Researcher: The starting design is an antibody Fv against a bacterial type II toxin-antitoxin system toxin of the RelE/ParE family.

Target: MHELIFTPQADADLREIENNPSQRNILKAVRKCLGLLETNLRHPSLETHEFRSLKGLNGEKVYEAYVQQKTPGAYRVFWYYGPERGMITIVAITPHP

Starting design: VH: QVQLQQSGPRLVRPSQTLSLTCAISGDSVSSSSVAWSWIRQSPSRGLEWLGRTFYSGRWYNDYAVSVKSRITVNPDTSRNQFTLQLNSVTPEDTALYYCARDYYYDDSTYFDYWGQGTLVTVSS VL: QSALTQPASVSGSPGQSITISCTGTSSDGGQILGVSWYQQHPDKAPKVLLYDVSKRPSGVSSRFSGSKSGNTASLTISGLQAEDQADYHCSSLVFPGTWVFGGGTKLTVL

Predicted starting complex, target first:
């Protein structure tokens, strides 16, 4: 069980998805992904792996989780452990090639 | 062999729109695991990433904060190309403009192919 | 202002090793990370040398190597050759899908 902390960018990303009626299916998938990150961080459907080109502000490893498994238009949730124990910081929620 | 061929006018007047085209051969503008960027180079600011377009189930864009209010990057799948439009230009937009492919490999990213460059002068 | 600082110029003699630094600031959202390096000869487009700090794409000479210590990445060119005379640019992501570049370093081979 983890507490989710949203950066300003991640909060804006989520609001953009919430405010777009054509993205209701993506919004549901994003909320499910966030729920899994909160409750079962090791769930296989997340296909979690490191995104090596980015680090958190204090050098934290950034991971990405798939919002939808291996589909075109796959959103990713980018996150790192911290700032405190039991927390994870959501960095971005965005489509990624 | 991926090649990027640029075209567009070299002189633009202040307040007008700068428009450039990048034609792609050896790849598709809608290919997965890539994105298509515009980057410019000037003596005062060096290399500056401007924005990109990519296909991932639908078309997405990312734009640099510094130009976000003025920039549009569009794909053209029928001609296998992508375009830059930069509105309301000033002399500070004078630069050598490049298109480039953002390549994603092994959870990392870099620009692996670049166009030949187009020097655009913004002047009265 | 660039979030990545490079020396304006460096020089070396054939056969020597030289190092070019790239230092990030916290002002643009943090440390330099996943740094890429590009070589640019006069009147040519940049060409990637390294990505993810130290990885070489296929076809790039092993004379080019990279490292990172703290908030400074380094490009090292060993066995310096005349054709290495060029501009060198570092870049890093600030955010997924958003890049910044250093100001560039002119390498002169004496």

How does it sit?

Modeller: All structures here are predicted, and outcomes come from scoring their interfaces, not from measurement. Numbering is sequential along each chain. Heavy-chain F54, Y60 and Y104 gather around the target's tail, P95 to P97, while heavy-chain D107 holds target R52. Light-chain L33 and L93 lie along the target's F51 to K55 loop, and light-chain F95 and P96 reach the strand bearing target A92.

Researcher: What does light-chain L33V/G34V do as a first step?

Modeller: Light-chain L33 rests on target K55, and G34 grazes target R52 and S53. The variant scores about level with the start, which remains the incumbent, our best so far. Both valines meet target S53 and new heavy-chain contacts appear, but heavy-chain D107 lets go of target R52. Gains and losses may cancel.

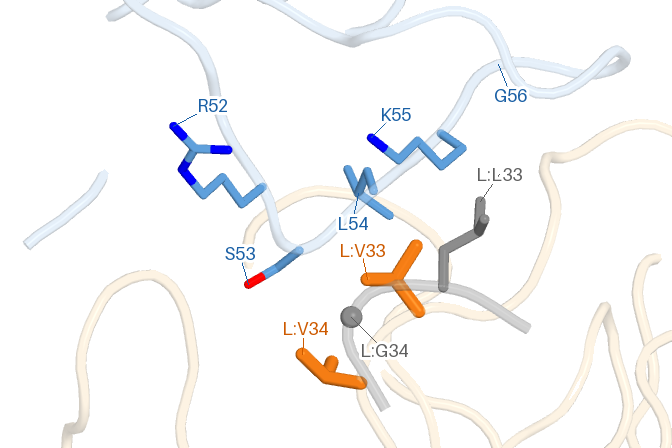
Light-chain L33V/G34V beside target R52 to G56, with old side chains gray, new ones orange and target residues blue. In every panel, a dashed line is a polar contact in that particular model; only those that persist from model to model count as bonds in the text.

Researcher: What about heavy-chain R58G/Y104S?

Modeller: The arginine only brushes target Q23, whereas the tyrosine lies against target H96 and P97. Predicted affinity decreases sharply, and no reliable pose emerges. Losing the ring is a plausible cause, though the two changes are not separated.

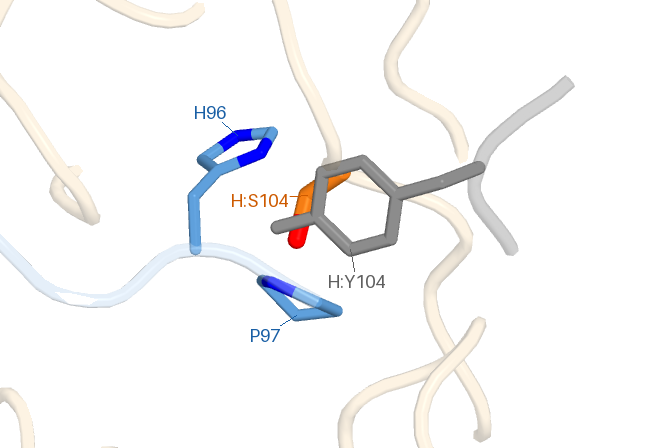
Heavy-chain Y104S, laid onto the earlier pose, near target H96 and P97.

Researcher: And heavy-chain T109H with light-chain P96L?

Modeller: The threonine skims target S53, and the proline nestles against target L54, F78 and A92. This pair scores far below the incumbent and cannot be placed with confidence. Either larger side chain might crowd the interface, and removing proline may loosen its loop.

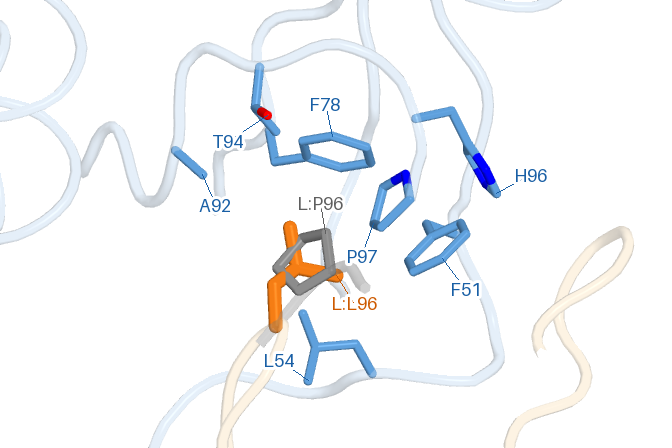
Light-chain P96L with target residues including L54, F78 and A92.

Researcher: How does light-chain I32Q/F95Q fare?

Modeller: The isoleucine has no steady partner, and the phenylalanine touches target Q9 and A92. The variant outperforms the start in silico and becomes the incumbent. Light-chain Q32 reaches target G59, while light-chain Q95 retains target Q9. Polar side chains may suit these spots, but neither change can take the credit alone.

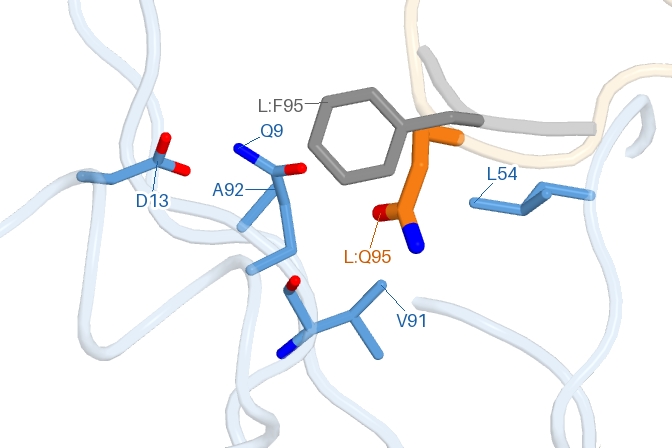
Light-chain F95Q near target Q9, D13 and A92.

Researcher: What happens with heavy-chain D107Q?

Modeller: The aspartate lies against target R52, forming a salt bridge and a backbone-to-backbone hydrogen bond. The change is predicted to destabilize the complex severely, leaving no dependable pose. Glutamine has the same backbone groups, so the lost charge or extra length is probably responsible.

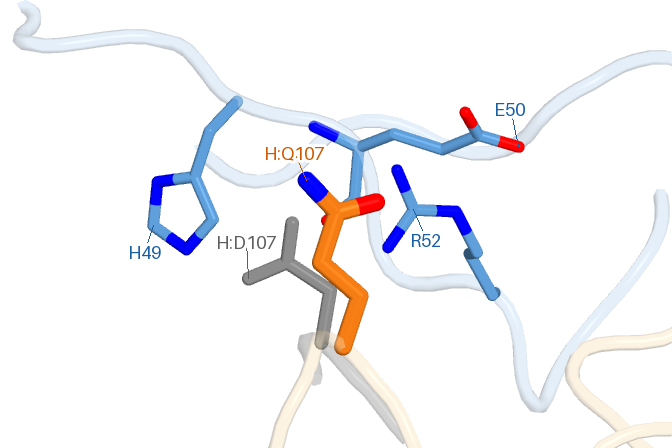
Heavy-chain D107Q, overlaid on the earlier pose, with target H49, E50 and R52.

Researcher: And heavy-chain Y104H/D106E?

Modeller: In the incumbent, the tyrosine contacts target F51, H96 and P97, and the aspartate makes a salt bridge and a backbone hydrogen bond with target R52. The variant underperforms badly in silico, with its placement unresolved. Histidine offers a smaller ring, and glutamate carries the charge farther out. Either could spoil the fit.

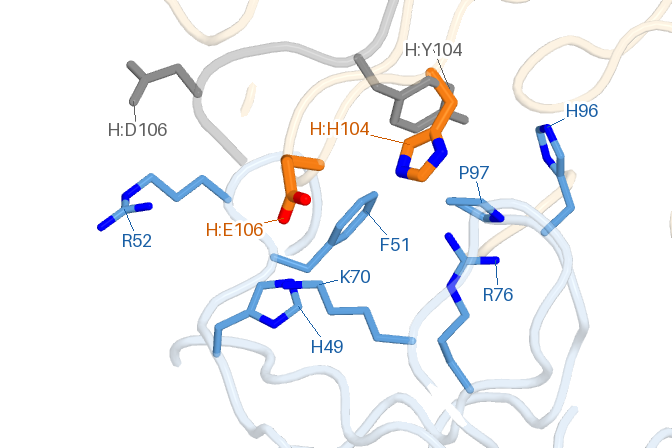
Heavy-chain Y104H/D106E near target F51, R52, H96 and P97.

Researcher: What does heavy-chain T109S do?

Modeller: The threonine now leans on target F51 and makes a backbone hydrogen bond to target S53. Predicted affinity decreases greatly. Serine keeps the bond but loses the packing, suggesting that threonine's methyl group matters against the aromatic ring.

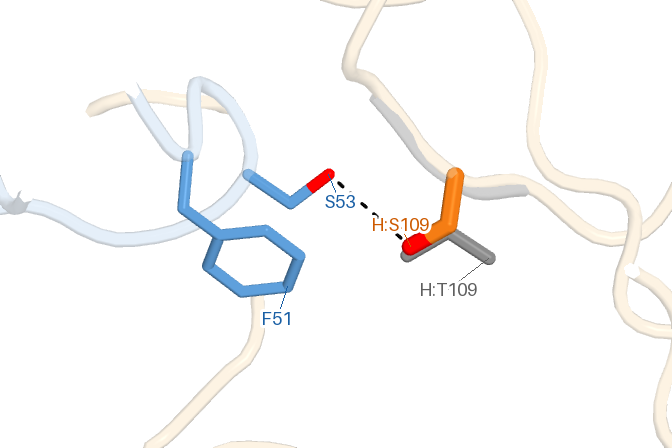
Heavy-chain T109S beside target F51 and S53.

Researcher: How about light-chain Q95W?

Modeller: The glutamine rests against target Q9. Tryptophan scores far below it. With no trustworthy pose, there are no contacts to explain why, though the double ring may be too bulky.

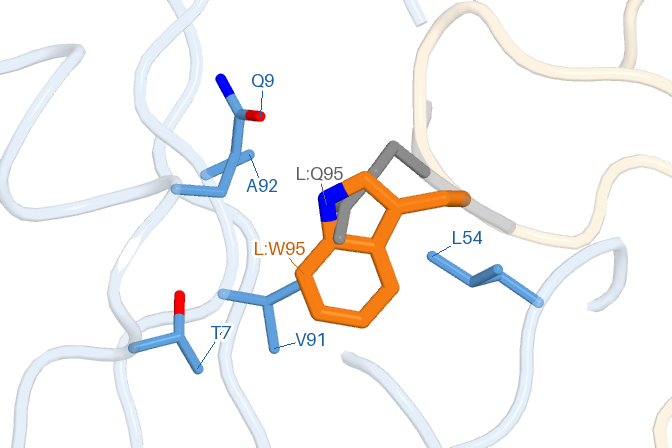
Light-chain Q95W near target Q9, V91 and A92.

Researcher: And heavy-chain Y104F?

Modeller: The tyrosine spans target F51, H96 and P97. Removing its hydroxyl is predicted to destabilize the complex greatly. Phenylalanine keeps only a glancing contact with target H96. The hydroxyl may help seat the ring, although no specific hydrogen-bond partner is evident.

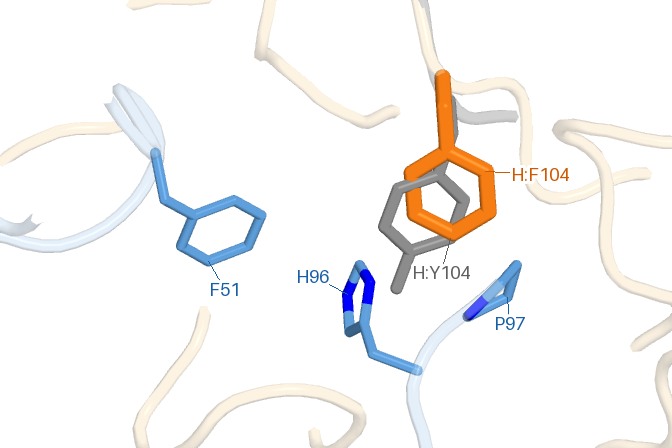
Heavy-chain Y104F with target F51, H96 and P97.

Researcher: What about light-chain Q95Y?

Modeller: Again the glutamine starts with just target Q9. Predicted affinity increases, and this variant becomes the incumbent. Tyrosine touches target Q9, D13, A92 and T94, and hydrogen-bonds to D13. A single ring with a polar tip seems to span helix and strand without tryptophan's bulk.

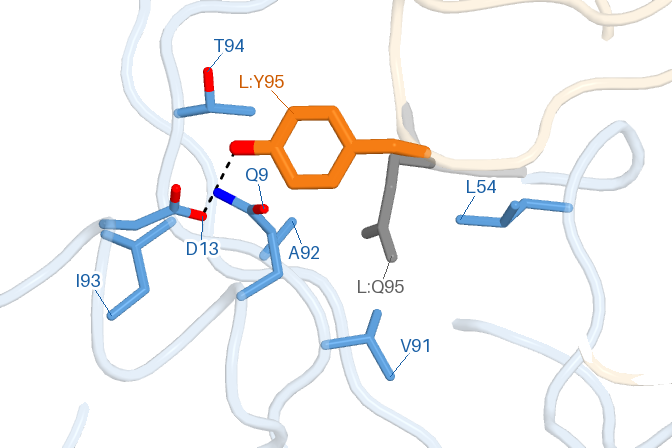
Light-chain Q95Y among target Q9, D13, A92 and T94.

Researcher: How does heavy-chain Y104Q compare?

Modeller: The tyrosine still sits against target F51, H96 and P97. The variant scores below the incumbent. Glutamine hydrogen-bonds to target H96, but the ring's packing is gone, and light-chain D52 loses touch with target R52. A polar group alone apparently cannot replace tyrosine, just as a ring alone cannot.

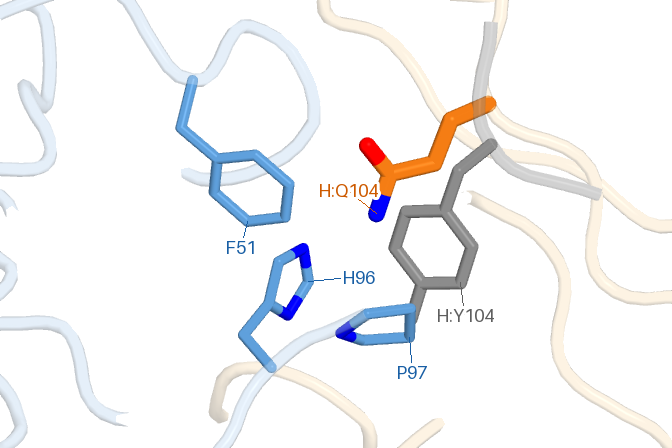
Heavy-chain Y104Q beside target F51, H96 and P97.

Researcher: And heavy-chain D107I with light-chain L33D?

Modeller: The aspartate touches target E50 and holds target R52 by salt bridge and backbone bond, while the leucine meets target K55. Predicted affinity decreases steeply, and the pose is uncertain. Replacing heavy-chain D107 may be enough to explain this, given the glutamine result, but the light-chain change could contribute.

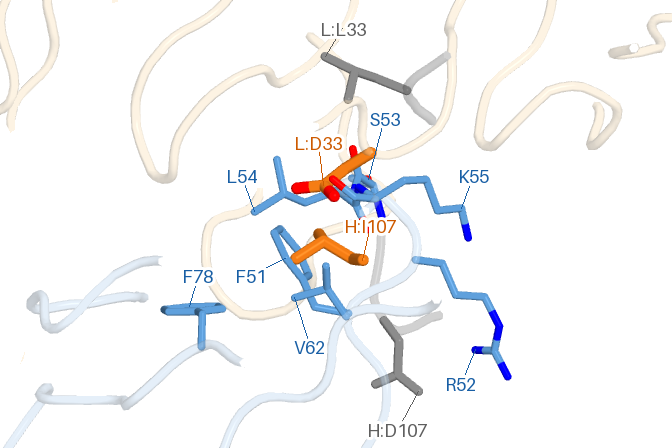
Heavy-chain D107I and light-chain L33D, laid onto the earlier pose, near target F51 to K55.

Researcher: What does light-chain L93I do?

Modeller: The leucine lies on target F51 and S53. Isoleucine underperforms it in silico. The same local partners remain, yet heavy-chain D106 and D107 both lose their salt bridges to target R52. Branching nearer the backbone may shift how the target loop sits.

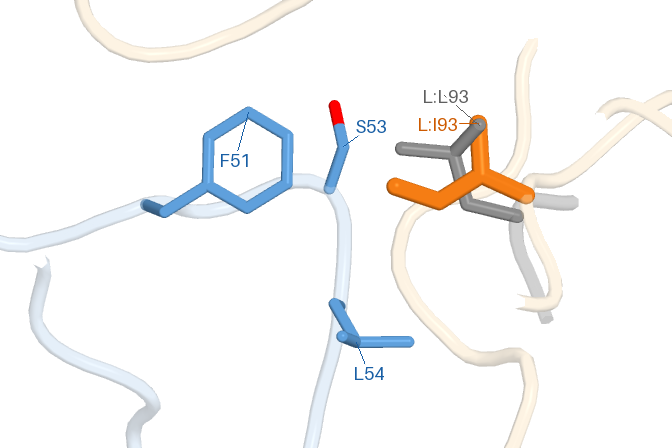
Light-chain L93I with target F51, S53 and L54.

Researcher: And light-chain G34V on its own?

Modeller: The glycine makes only faint contact with target R52, S53 and K55. The change is predicted to stabilize the complex and joins the incumbent. Valine settles against target S53 and K55, probably filling space that glycine leaves empty. In the first step, light-chain L33V or the different background may have masked this benefit.

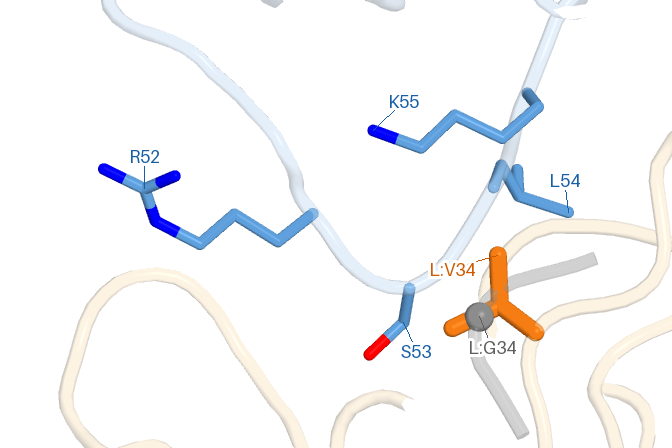
Light-chain G34V beside target R52 to K55.

Researcher: What about light-chain V34S?

Modeller: The valine's partners are target S53 and K55. Serine scores below it, despite keeping both and adding a hydrogen bond to the backbone of target R52. Nonpolar bulk seems more useful here, perhaps because a hydroxyl must give up water to form that bond.

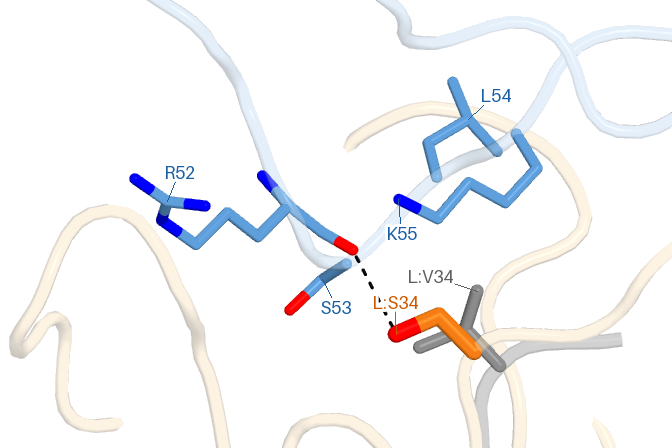
Light-chain V34S beside target R52 to K55.

Researcher: How does light-chain L93I/Y95F fare?

Modeller: The leucine now touches target F51, S53 and L54. The tyrosine meets target Q9, A92 and T94 and bonds to target D13. Predicted affinity decreases. Isoleucine retains only target F51, and phenylalanine only target Q9. The missing hydroxyl probably costs something, but isoleucine is already unfavorable alone, so their shares are unclear.

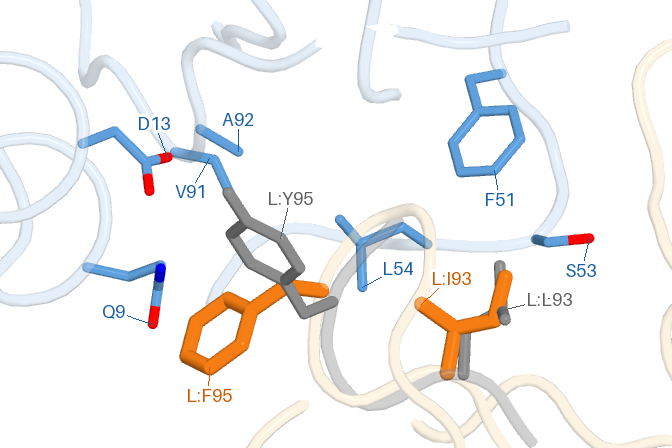
Light-chain L93I/Y95F near target Q9, D13, F51 and S53.

Researcher: And heavy-chain Y60F with light-chain Q32L?

Modeller: The tyrosine rests on target A74 and P95, and the glutamine on target K55 and N58. The pair underperforms by a wide margin in silico. Phenylalanine keeps both contacts, while leucine moves to target G59. That hints at the light-chain change, without clearing the lost hydroxyl.

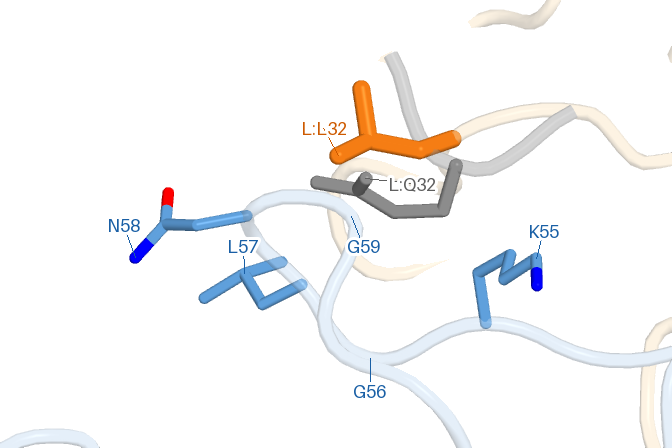
Light-chain Q32L along target K55 to G59.

Researcher: Which design ranks highest overall?

Modeller: The incumbent carrying light-chain I32Q/G34V/F95Y, with the heavy chain unchanged. It scores far above the start, and its interface is confidently predicted.

Its sequence: VH: QVQLQQSGPRLVRPSQTLSLTCAISGDSVSSSSVAWSWIRQSPSRGLEWLGRTFYSGRWYNDYAVSVKSRITVNPDTSRNQFTLQLNSVTPEDTALYYCARDYYYDDSTYFDYWGQGTLVTVSS VL: QSALTQPASVSGSPGQSITISCTGTSSDGGQQLVVSWYQQHPDKAPKVLLYDVSKRPSGVSSRFSGSKSGNTASLTISGLQAEDQADYHCSSLVYPGTWVFGGGTKLTVL

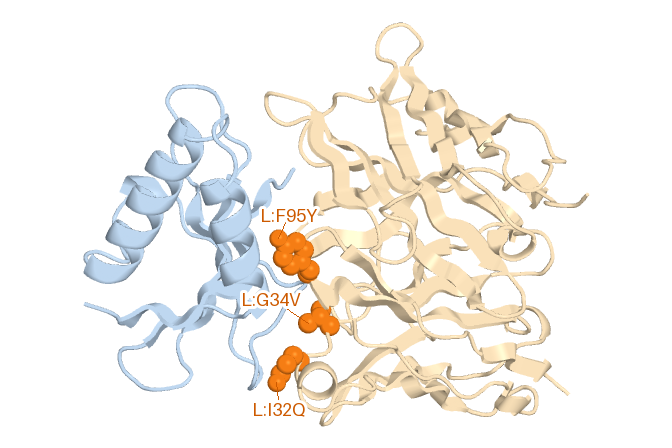
The whole final complex, with the target pale blue, the binder pale orange and light-chain I32Q/G34V/F95Y as orange spheres.

Researcher: What does this target want from a binder?

Modeller: On the heavy chain, the predictions favor aromatics around the target's tail, especially Y104 with both ring and hydroxyl, and T109 with its methyl against target F51. They favor keeping heavy-chain D107, and less certainly D106, beside target R52. The top design shows backbone hydrogen bonds there without the salt bridges, so loop shape may matter alongside charge.

On the light chain, they favor V34 against target S53 and K55, L93 on target F51, and Y95 bonding to target D13. Light-chain Q32 and P96 also look worth keeping, though that evidence comes from paired changes. The predictions argue against tryptophan at light-chain 95, serine at light-chain 34, and even such mild-looking changes as heavy-chain Y104F, heavy-chain T109S and light-chain L93I.